The surface covered by this nanobody was a largely hydrophobic helical stretch, with neighbouring loops and strands, on an NAD(P)-binding domain-containing protein from Volucribacter. All structures and binding effects described here were computed, not measured.

Target sequence: MVAYVREQARLPLQQANLTVIEGTLQQTSHLAKALQRCTAVLCCLGTHQLRKVQFMQEHLPLLAQAMQLASVNRLILLSAFGVGQSYAKANGLAKLAYRTLVKSVYQDKALSEQALAKTDLTTTLILPTVLNLAPLSDQVMVKPLTQVASVNGLAKVGRTNVAKAMLDCVTDKQSIGQQLVVAPAEAVRYRACT

Starting nanobody: QVQLQESGGGLVQAGGSLRLSCAASGSDSRIPGMGWYRQAPGKEREFVAAIVRGIYIGYADSVKGRFTISRDNAKNTVYLQMNSLKPEDTAVYYCAVVLYDGGLRQYWGQGTQVTVSS

Predicted structure:
């Protein structure tokens, strides 16, 4: 595994199967060299900004450029439930928060993901509910957005389950082009039959 | 870290009114989103009303026109004025808050019983 990080000191892990490379996304050739032996990119970029957010719109094109230079076309992108088409399947306080409190953050993600769809990358979007530190659970569902009717977007899901869902997509060709909801099973209502 | 205390529940006749209150306390006085959910026996918890940043308000269809949500920012307290109560409004009413700290976070109150007799 290759971890491409802005500050290597913020990743204190030392593992025999882990290579840590320090760099920025603006260093396109440096990033492309880091990707040359990779088959997929797991992107977990995010920002703490809440207002006038353009972070993903500014950074995701740079990642896509480096991926093209390295001939790596598989992207598993960590987004969020409530972004883009998934907003329509939100309810309650979550839905109100998505269109108000976090509107700028979620619009930035949605616009960057729309722009990404115009590239030749084979992308899977990961749409978790609220992340916590819970251990791996078999009570977490991973389902295409088309198969769910509604989701409690404020339900908590463990980061370990989300990481596993992202890793599973690396070898799952059925996930290409999908938007996958990752949520505790009790938070999800499915489409009735057919 | 956020602690919620509901009050104002009780027994009321159909057509009557109640006012619920929920005071929020904890390490941060900046709570941008507050609201109410309810759960009747044997049913799922359902959304009732919410107010975000004091100006964005949402209601469930079943309570529109009968319930009014408001808040006092100085007290970090949300209110639910419930008028024209029906037996179907009988439930435990839960206060909920949402805030942003690198991601959305939600906290629940302990609940207050509302019983509407016919």
């Amino acid at each position: 595994m290759v971890a491409y990080v802005r500050e290597q000191a913020r990743l204190p892990l030392q593992q025999a199967n882990l290579t840590v490379i320090e760099g920025t996304l603006q260093q396109t050739s440096h990033l492309a060299k880091a990707l040359q032996r990779c088959t997929a990119v797991l992107c977990c970029l995010g920002t703490h900004q809440l207002r006038k957010v353009q972070f993903m719109q500014e950074h995701l094109p740079l990642l896509a450029q480096a991926m093209q230079l390295a001939s790596v076309n598989r992207l598993i992108l960590l987004s969020a439930f409530g972004v883009g088409q998934s907003y329509a399947k939100a309810n309650g306080l979550a839905k109100l928060a998505y269109r108000t409190l976090v509107k700028s953050v979620y619009q930035d993600k949605a616009l960057s993901e729309q722009a990404l769809a115009k590239t030749d990358l084979t992308t899977t979007l990961i749409l978790p509910t609220v992340l916590n530190l819970a251990p791996l659970s078999d009570q977490v569902m991973v389902k295409p957005l088309t198969q769910v009717a509604s989701v409690n977007g404020l339900a908590k899901v463990g980061r370990t389950n989300v990481a596993k869902a992202m890793l599973d997509c690396v070898t799952d060709k059925q996930s290409i082009g999908q938007q996958l909801v990752v949520a505790p099973a009790e938070a999800v209502r499915y489409r009735a039959c057919t | 870290q956020v602690q919620l205390q509901e009050s104002g529940g009780g027994l009321v006749q159909a057509g009557g009114s109640l006012r619920l209150s929920c005071a929020a306390s904890g390490s941060d006085s900046r709570i941008p989103g507050m609201g109410w959910y309810r759960q009747a026996p044997g049913k799922e918890r359902e959304f009732v009303a919410a107010i975000v940043r004091g100006i964005y308000i949402g209601y469930a269809d079943s309570v529109k026109g009968r319930f009014t949500i408001s808040r006092d920012n100085a007290k970090n307290t949300v209110y639910l004025q419930m008028n024209s109560l029906k037996p179907e409004d009988t439930a435990v009413y839960y206060c909920a808050v949402v805030l942003y700290d690198g991601g959305l976070r939600q906290y629940w109150g302990q609940g207050t019983q509302v019983t509407v007799s016919s």

Residues are numbered sequentially along each chain, not by an antibody scheme. Each trial mutated the nanobody and was compared with the baseline, the best design up to that point.

## Trial 1: Y56E

The prediction for Y56E was a large loss in affinity. The binder's Tyr56, in CDR2, had rested against target Thr100, and with glutamate no reliable complex emerged. A charged carboxylate was probably a poor substitute for the ring's broad packing surface.

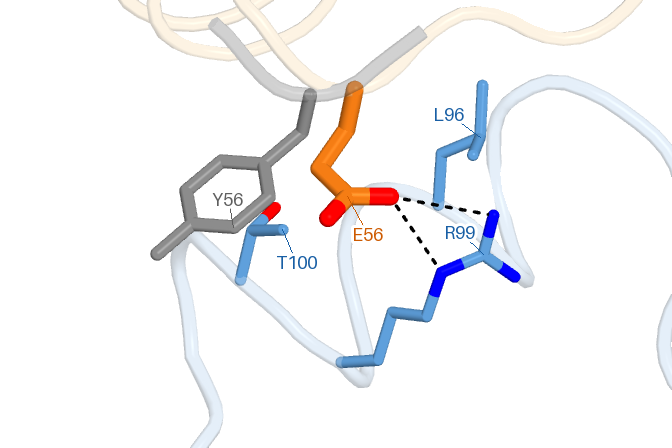
Y56E near target Leu96, Arg99 and Thr100, with the old side chain gray, the new one orange and target residues blue. Throughout, dashed lines are the polar contacts of just the one model drawn; the discussion ignores those that don't recur across predictions.

## Trial 2: Y56D and L104F

Versus the baseline, Y56D with L104F was predicted to bind far worse. Besides losing the Tyr56 ring, this variant enlarged CDR3 Leu104, which had nestled among target Ala97, Tyr98, Val102 and Leu154. Its placement was uncertain, and either change could have been responsible.

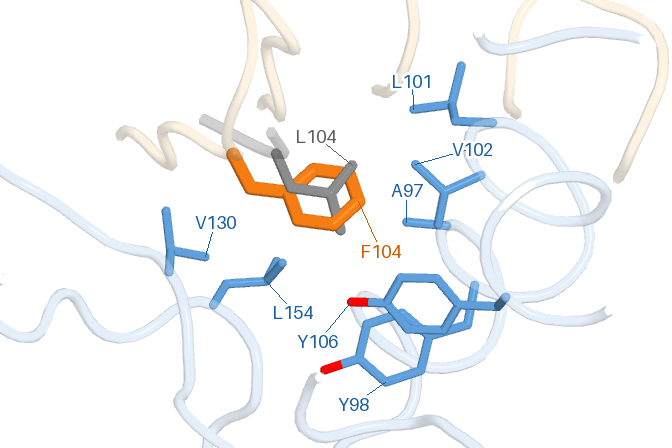
L104F beside target Ala97, Tyr98, Val102 and Leu154.

## Trial 3: A50F and Y100W

The binder bearing A50F and Y100W fell far below the baseline in predicted binding. CDR2 Ala50 had touched target Leu93, while CDR3 Tyr100 lay against target Leu50, Leu101 and Val102. Both replacements added bulk, so crowding may explain why no convincing binding mode was found.

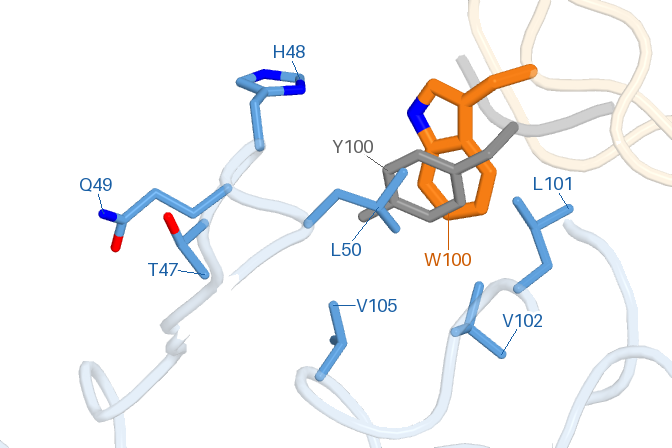
Y100W, overlaid on the earlier design's pose, near target Leu50, Leu101 and Val102.

## Trial 4: P32K and G58D

Consider P32K with G58D, which improved predicted binding. In CDR1, Lys32 kept proline's contact with target Leu101. In CDR2, Gly58 had only grazed target Leu96, whereas Asp58 formed a salt bridge with target Arg99. Elsewhere, the binder's Gln106 gained a backbone hydrogen bond to target Lys156, and Leu104 left target Leu154. The salt bridge plausibly helped, although neither mutation was tested alone. Both entered the baseline.

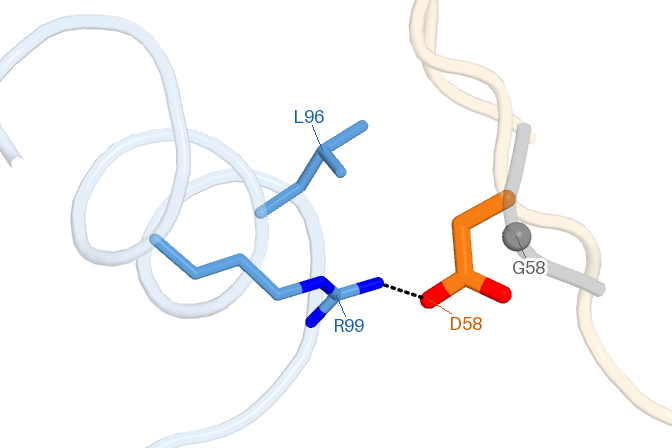
G58D beside target Leu96 and Arg99.

## Trial 5: V52A and Y100H

For V52A with Y100H, the forecast was a steep drop in affinity. CDR2 Val52 had contacted target Leu96, Thr100 and Leu101. The baseline's Tyr100 now hydrogen-bonded to the backbone of target Thr47 and lay against His48, Leu50, Val102 and Val105. Shrinking both side chains probably sacrificed packing, and the variant could not be placed reliably.

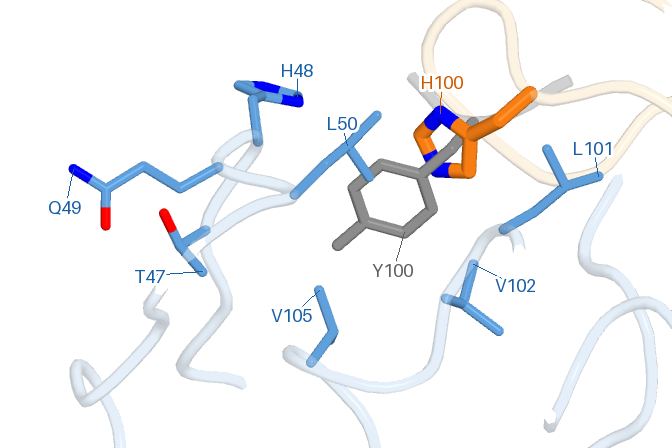
Y100H among target Thr47, His48, Leu50, Val102 and Val105.

## Trial 6: R53L and D58Q

Against the baseline, R53L with D58Q was expected to bind better. CDR2 Arg53 had touched target Leu101 and hydrogen-bonded to its backbone. Leucine gave up that bond but packed against both Thr100 and Leu101, suggesting that a nonpolar side chain suited this part of the helix. Gln58 replaced the salt bridge to target Arg99 with a hydrogen bond, and framework Trp108 reached target Leu154. The pair was carried forward, its separate contributions unresolved.

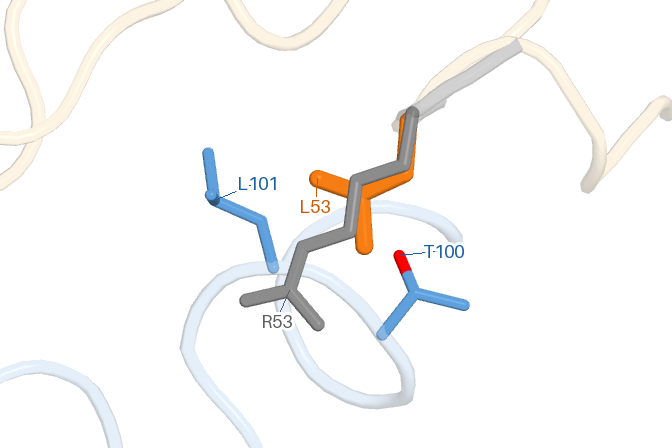
R53L beside target Thr100 and Leu101.

## Trial 7: Y56M and Y100R

The binder carrying Y56M and Y100R badly underperformed the baseline in the modelling, with no dependable pose. Flexible chains replaced the rings that had met target Thr100 and the Leu50 region. Arginine may also have been ill suited to the nonpolar neighbours there.

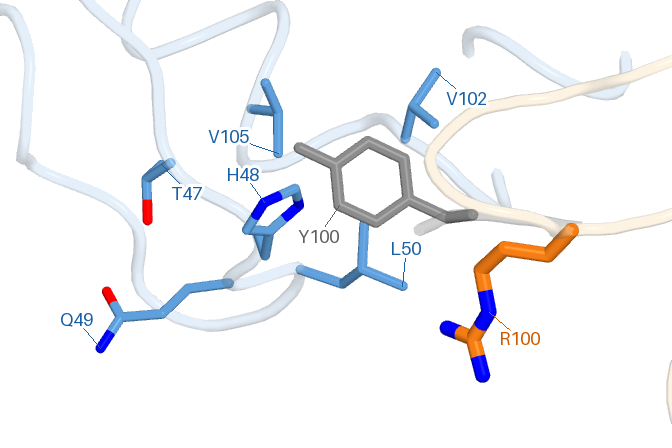
Y100R near target His48, Leu50, Val102 and Val105.

## Trial 8: G102E

Take G102E, which sharply weakened predicted binding. The backbone of CDR3 Gly102 had hydrogen-bonded to target His48; glutamate merely leaned against it. The binder's Val98 gained target Leu154, but Tyr100 lost its packing with His48, and framework Tyr37 and Phe47 lost Leu154 and Leu93, respectively. Glycine may have allowed a loop shape that glutamate could not readily adopt.

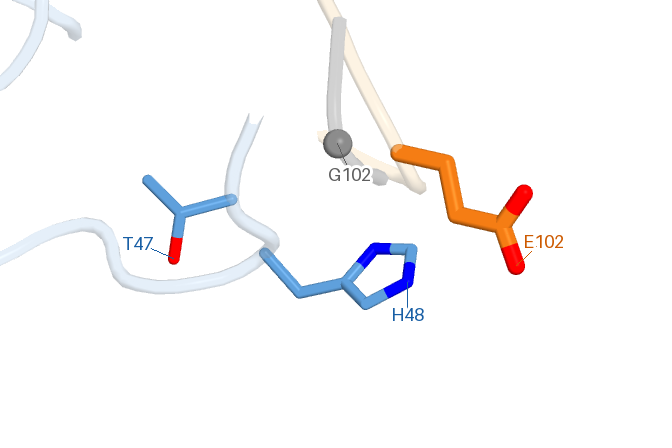
G102E beside target Thr47 and His48.

## Trial 9: R105Y and Q106E

The computed result of R105Y with Q106E, both in CDR3, was much lower affinity. Tyr105 removed a like-charge encounter with target Arg159 and packed on Val130. Glu106 still touched target Leu154 but lost the backbone hydrogen bond to Lys156. Despite new contacts from the binder's Tyr100 and Leu104, its Tyr37, Phe47 and Leu53 each lost packing. Any benefit from relieving the repulsion was apparently outweighed.

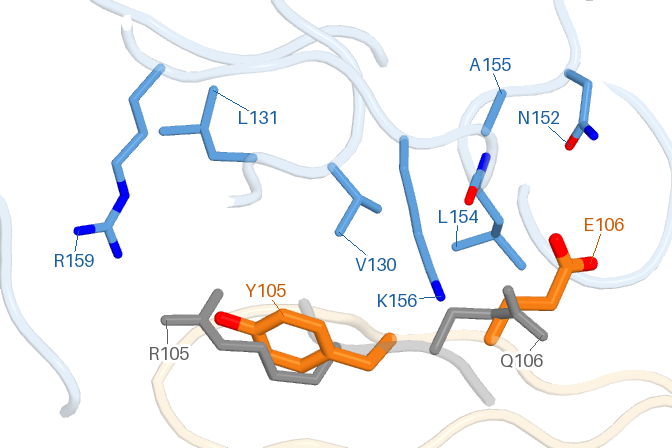
R105Y and Q106E near target Val130, Leu154, Lys156 and Arg159.

## Trial 10: Q58L and D101E

Relative to the baseline, Q58L with D101E was modelled as binding far worse, and its orientation was unresolved. Leucine could not reproduce Gln58's hydrogen bond to target Arg99. CDR3 Asp101 had only brushed target His48, so its contacts offered little explanation.

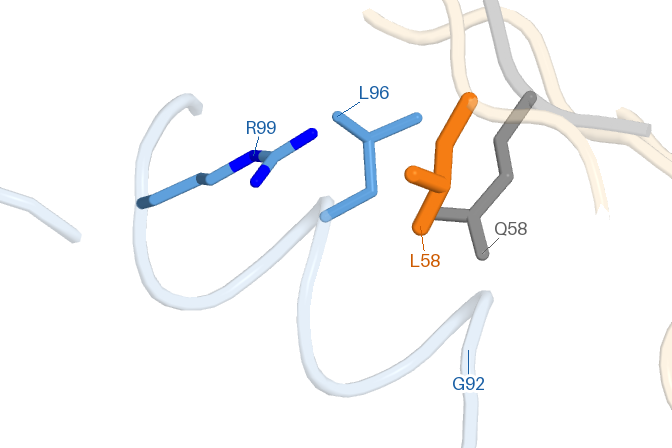
Q58L near target Gly92, Leu96 and Arg99.

## Trial 11: Y100D and R105V

The variant with Y100D and R105V trailed the baseline widely in predicted binding and lacked a credible pose. Valine removed the positive charge near target Arg159, but aspartate put a short, charged group where tyrosine had covered target Leu50, Val102 and Val105, probably at considerable cost.

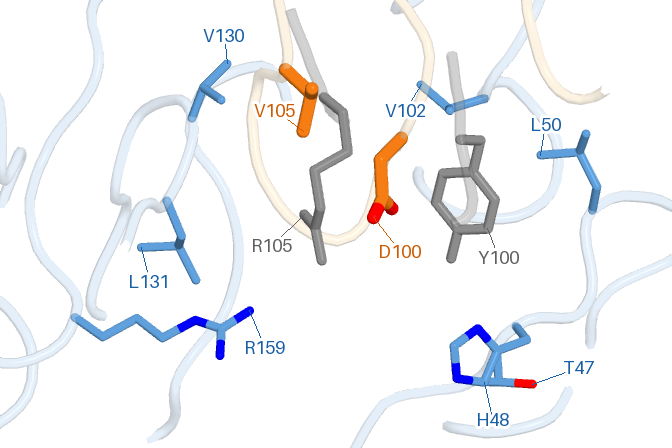
Y100D and R105V, overlaid on the earlier design's pose, with target Leu50, Val102, Val130 and Arg159.

## Trial 12: V52L and Y56S

Consider V52L with Y56S, which greatly reduced expected binding. Leucine lengthened the side chain facing target Leu96, while serine removed the ring facing target Thr100. With no trustworthy complex to inspect, crowding could not be distinguished from lost packing.

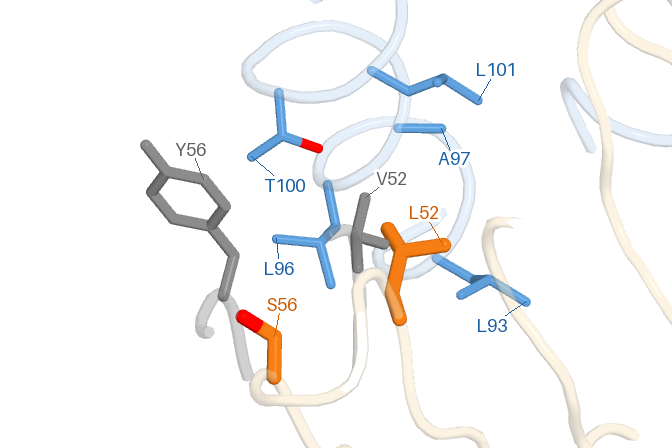
V52L and Y56S near target Leu93, Leu96 and Thr100.

## Trial 13: V52I and Y100L

The prediction for V52I with Y100L was a major loss in affinity. Ile52 extended valine's contact with target Leu96 to Leu93, Ala97 and Leu101. Leu100, however, lost the hydrogen bond to target Thr47 and scarcely reached Leu50 and Val102. The binder's Val98 and Leu104 gained packing, while Tyr37, Phe47 and Leu53 lost some. Wider contact at position 52 thus did not ensure a better design.

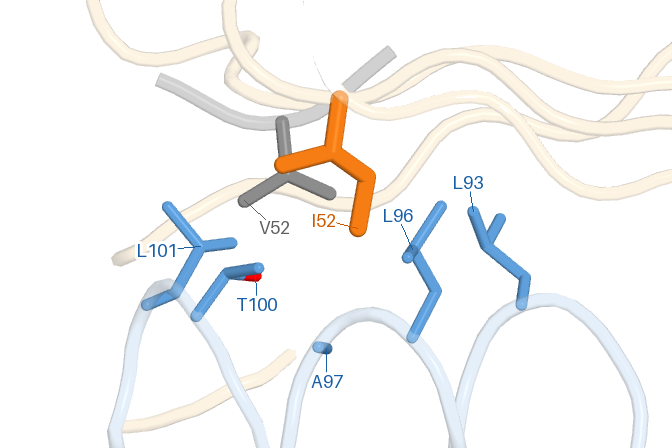
V52I among target Leu93, Leu96, Ala97 and Leu101.

## Trial 14: Q106V

Versus the baseline, Q106V was predicted to bind better. Valine kept glutamine's contact with target Leu154 and its backbone hydrogen bond to Lys156, and added packing against Val130. A compact hydrophobic side chain probably suited these nonpolar neighbours, while the backbone bond needed no polar side chain. Val106 joined the baseline.

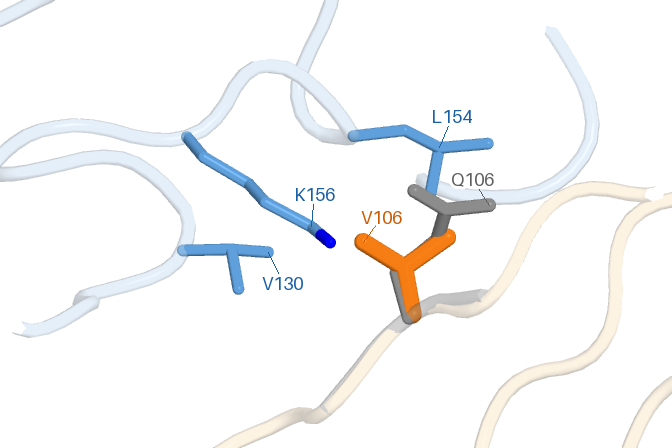
Q106V beside target Val130, Leu154 and Lys156.

## Trial 15: M34I and Y56L

The binder bearing M34I and Y56L fared far worse than the baseline in the predictions, yielding no well-defined complex. CDR1 Met34 had made only glancing contact with target Leu93. Leucine kept position 56 hydrophobic but may have lacked the flat shape needed against target Thr100, although M34I could also have contributed.

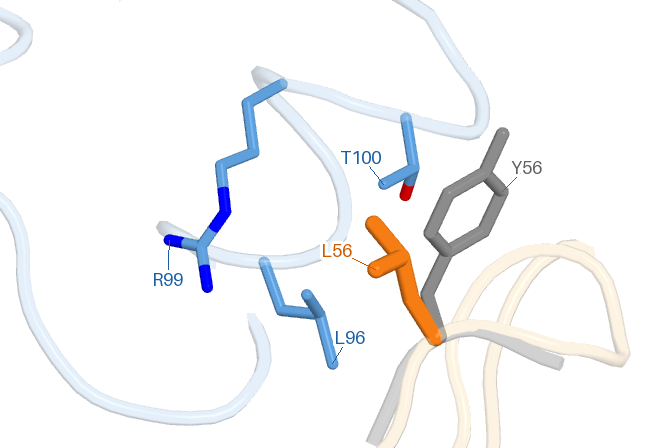
Y56L, overlaid on the earlier design's pose, near target Leu96, Arg99 and Thr100.

## Trial 16: A50V

Take A50V, which severely worsened modelled binding and left the pose uncertain. Alanine's methyl group had sat against target Leu93. That even valine was poorly tolerated suggested a tight space, consistent with the earlier phenylalanine variant.

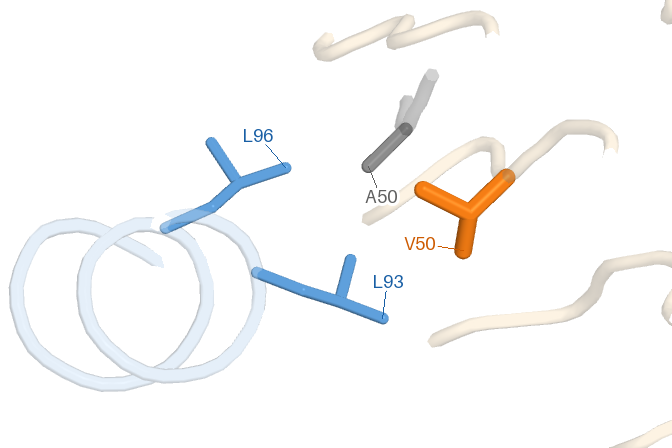
A50V beside target Leu93 and Leu96.

## Trial 17: V52H

For V52H, the expectation was a large fall in affinity. A bigger, polar ring replaced the valine against target Leu96, and no reliable arrangement was found. Together with the alanine, leucine and isoleucine variants, this suggested a site sensitive to shape as well as polarity.

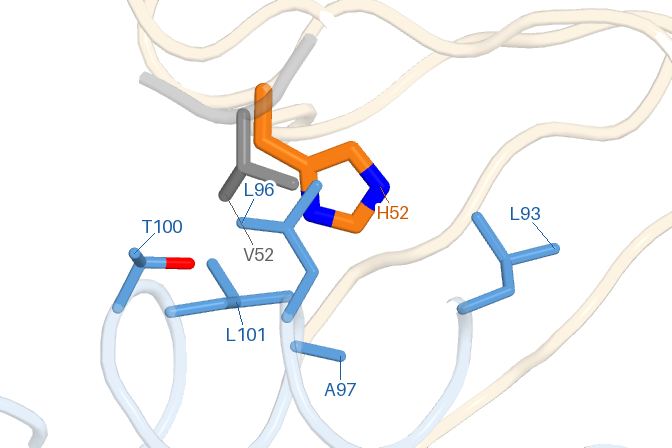
V52H near target Leu93, Leu96, Ala97 and Leu101.

## What the predictions favored

The best design came from trial 14 and carried P32K, R53L, G58Q and Q106V relative to the start. Its interface was modelled with confidence, and its predicted binding was far better than the starting nanobody's.

Final sequence: QVQLQESGGGLVQAGGSLRLSCAASGSDSRIKGMGWYRQAPGKEREFVAAIVLGIYIQYADSVKGRFTISRDNAKNTVYLQMNSLKPEDTAVYYCAVVLYDGGLRVYWGQGTQVTVSS

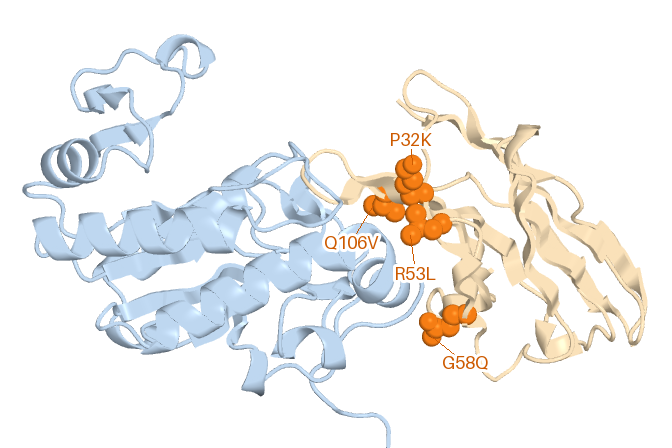
The final complex, with the target pale blue, the binder pale orange and side chains differing from the start as orange spheres.

The predictions favored closely fitted hydrophobic packing along the target helix. Target Leu93 was covered by the binder's Tyr37, Phe47, Val98 and a necessarily small-looking site at Ala50. Binder Val52 met target Leu96, Leu53 met Thr100 and Leu101, and Leu104 met Tyr98 and Val102. Tyrosine appeared preferable at binder positions 56 and 100, although only Y56E tested either alone. Against target Val130 and Leu154, a compact nonpolar residue at binder position 106 gave the only improvement traceable to a single mutation.

Polar partners complemented this packing: aspartate or glutamine at binder position 58 for target Arg99, framework Glu44 for Arg189, and CDR3 hydrogen bonds to Thr47, His48 and Lys156. The predictions argued against enlarging the binder's Ala50, replacing Val52, exchanging Gly102 for glutamate, or giving up either Tyr56 or Tyr100.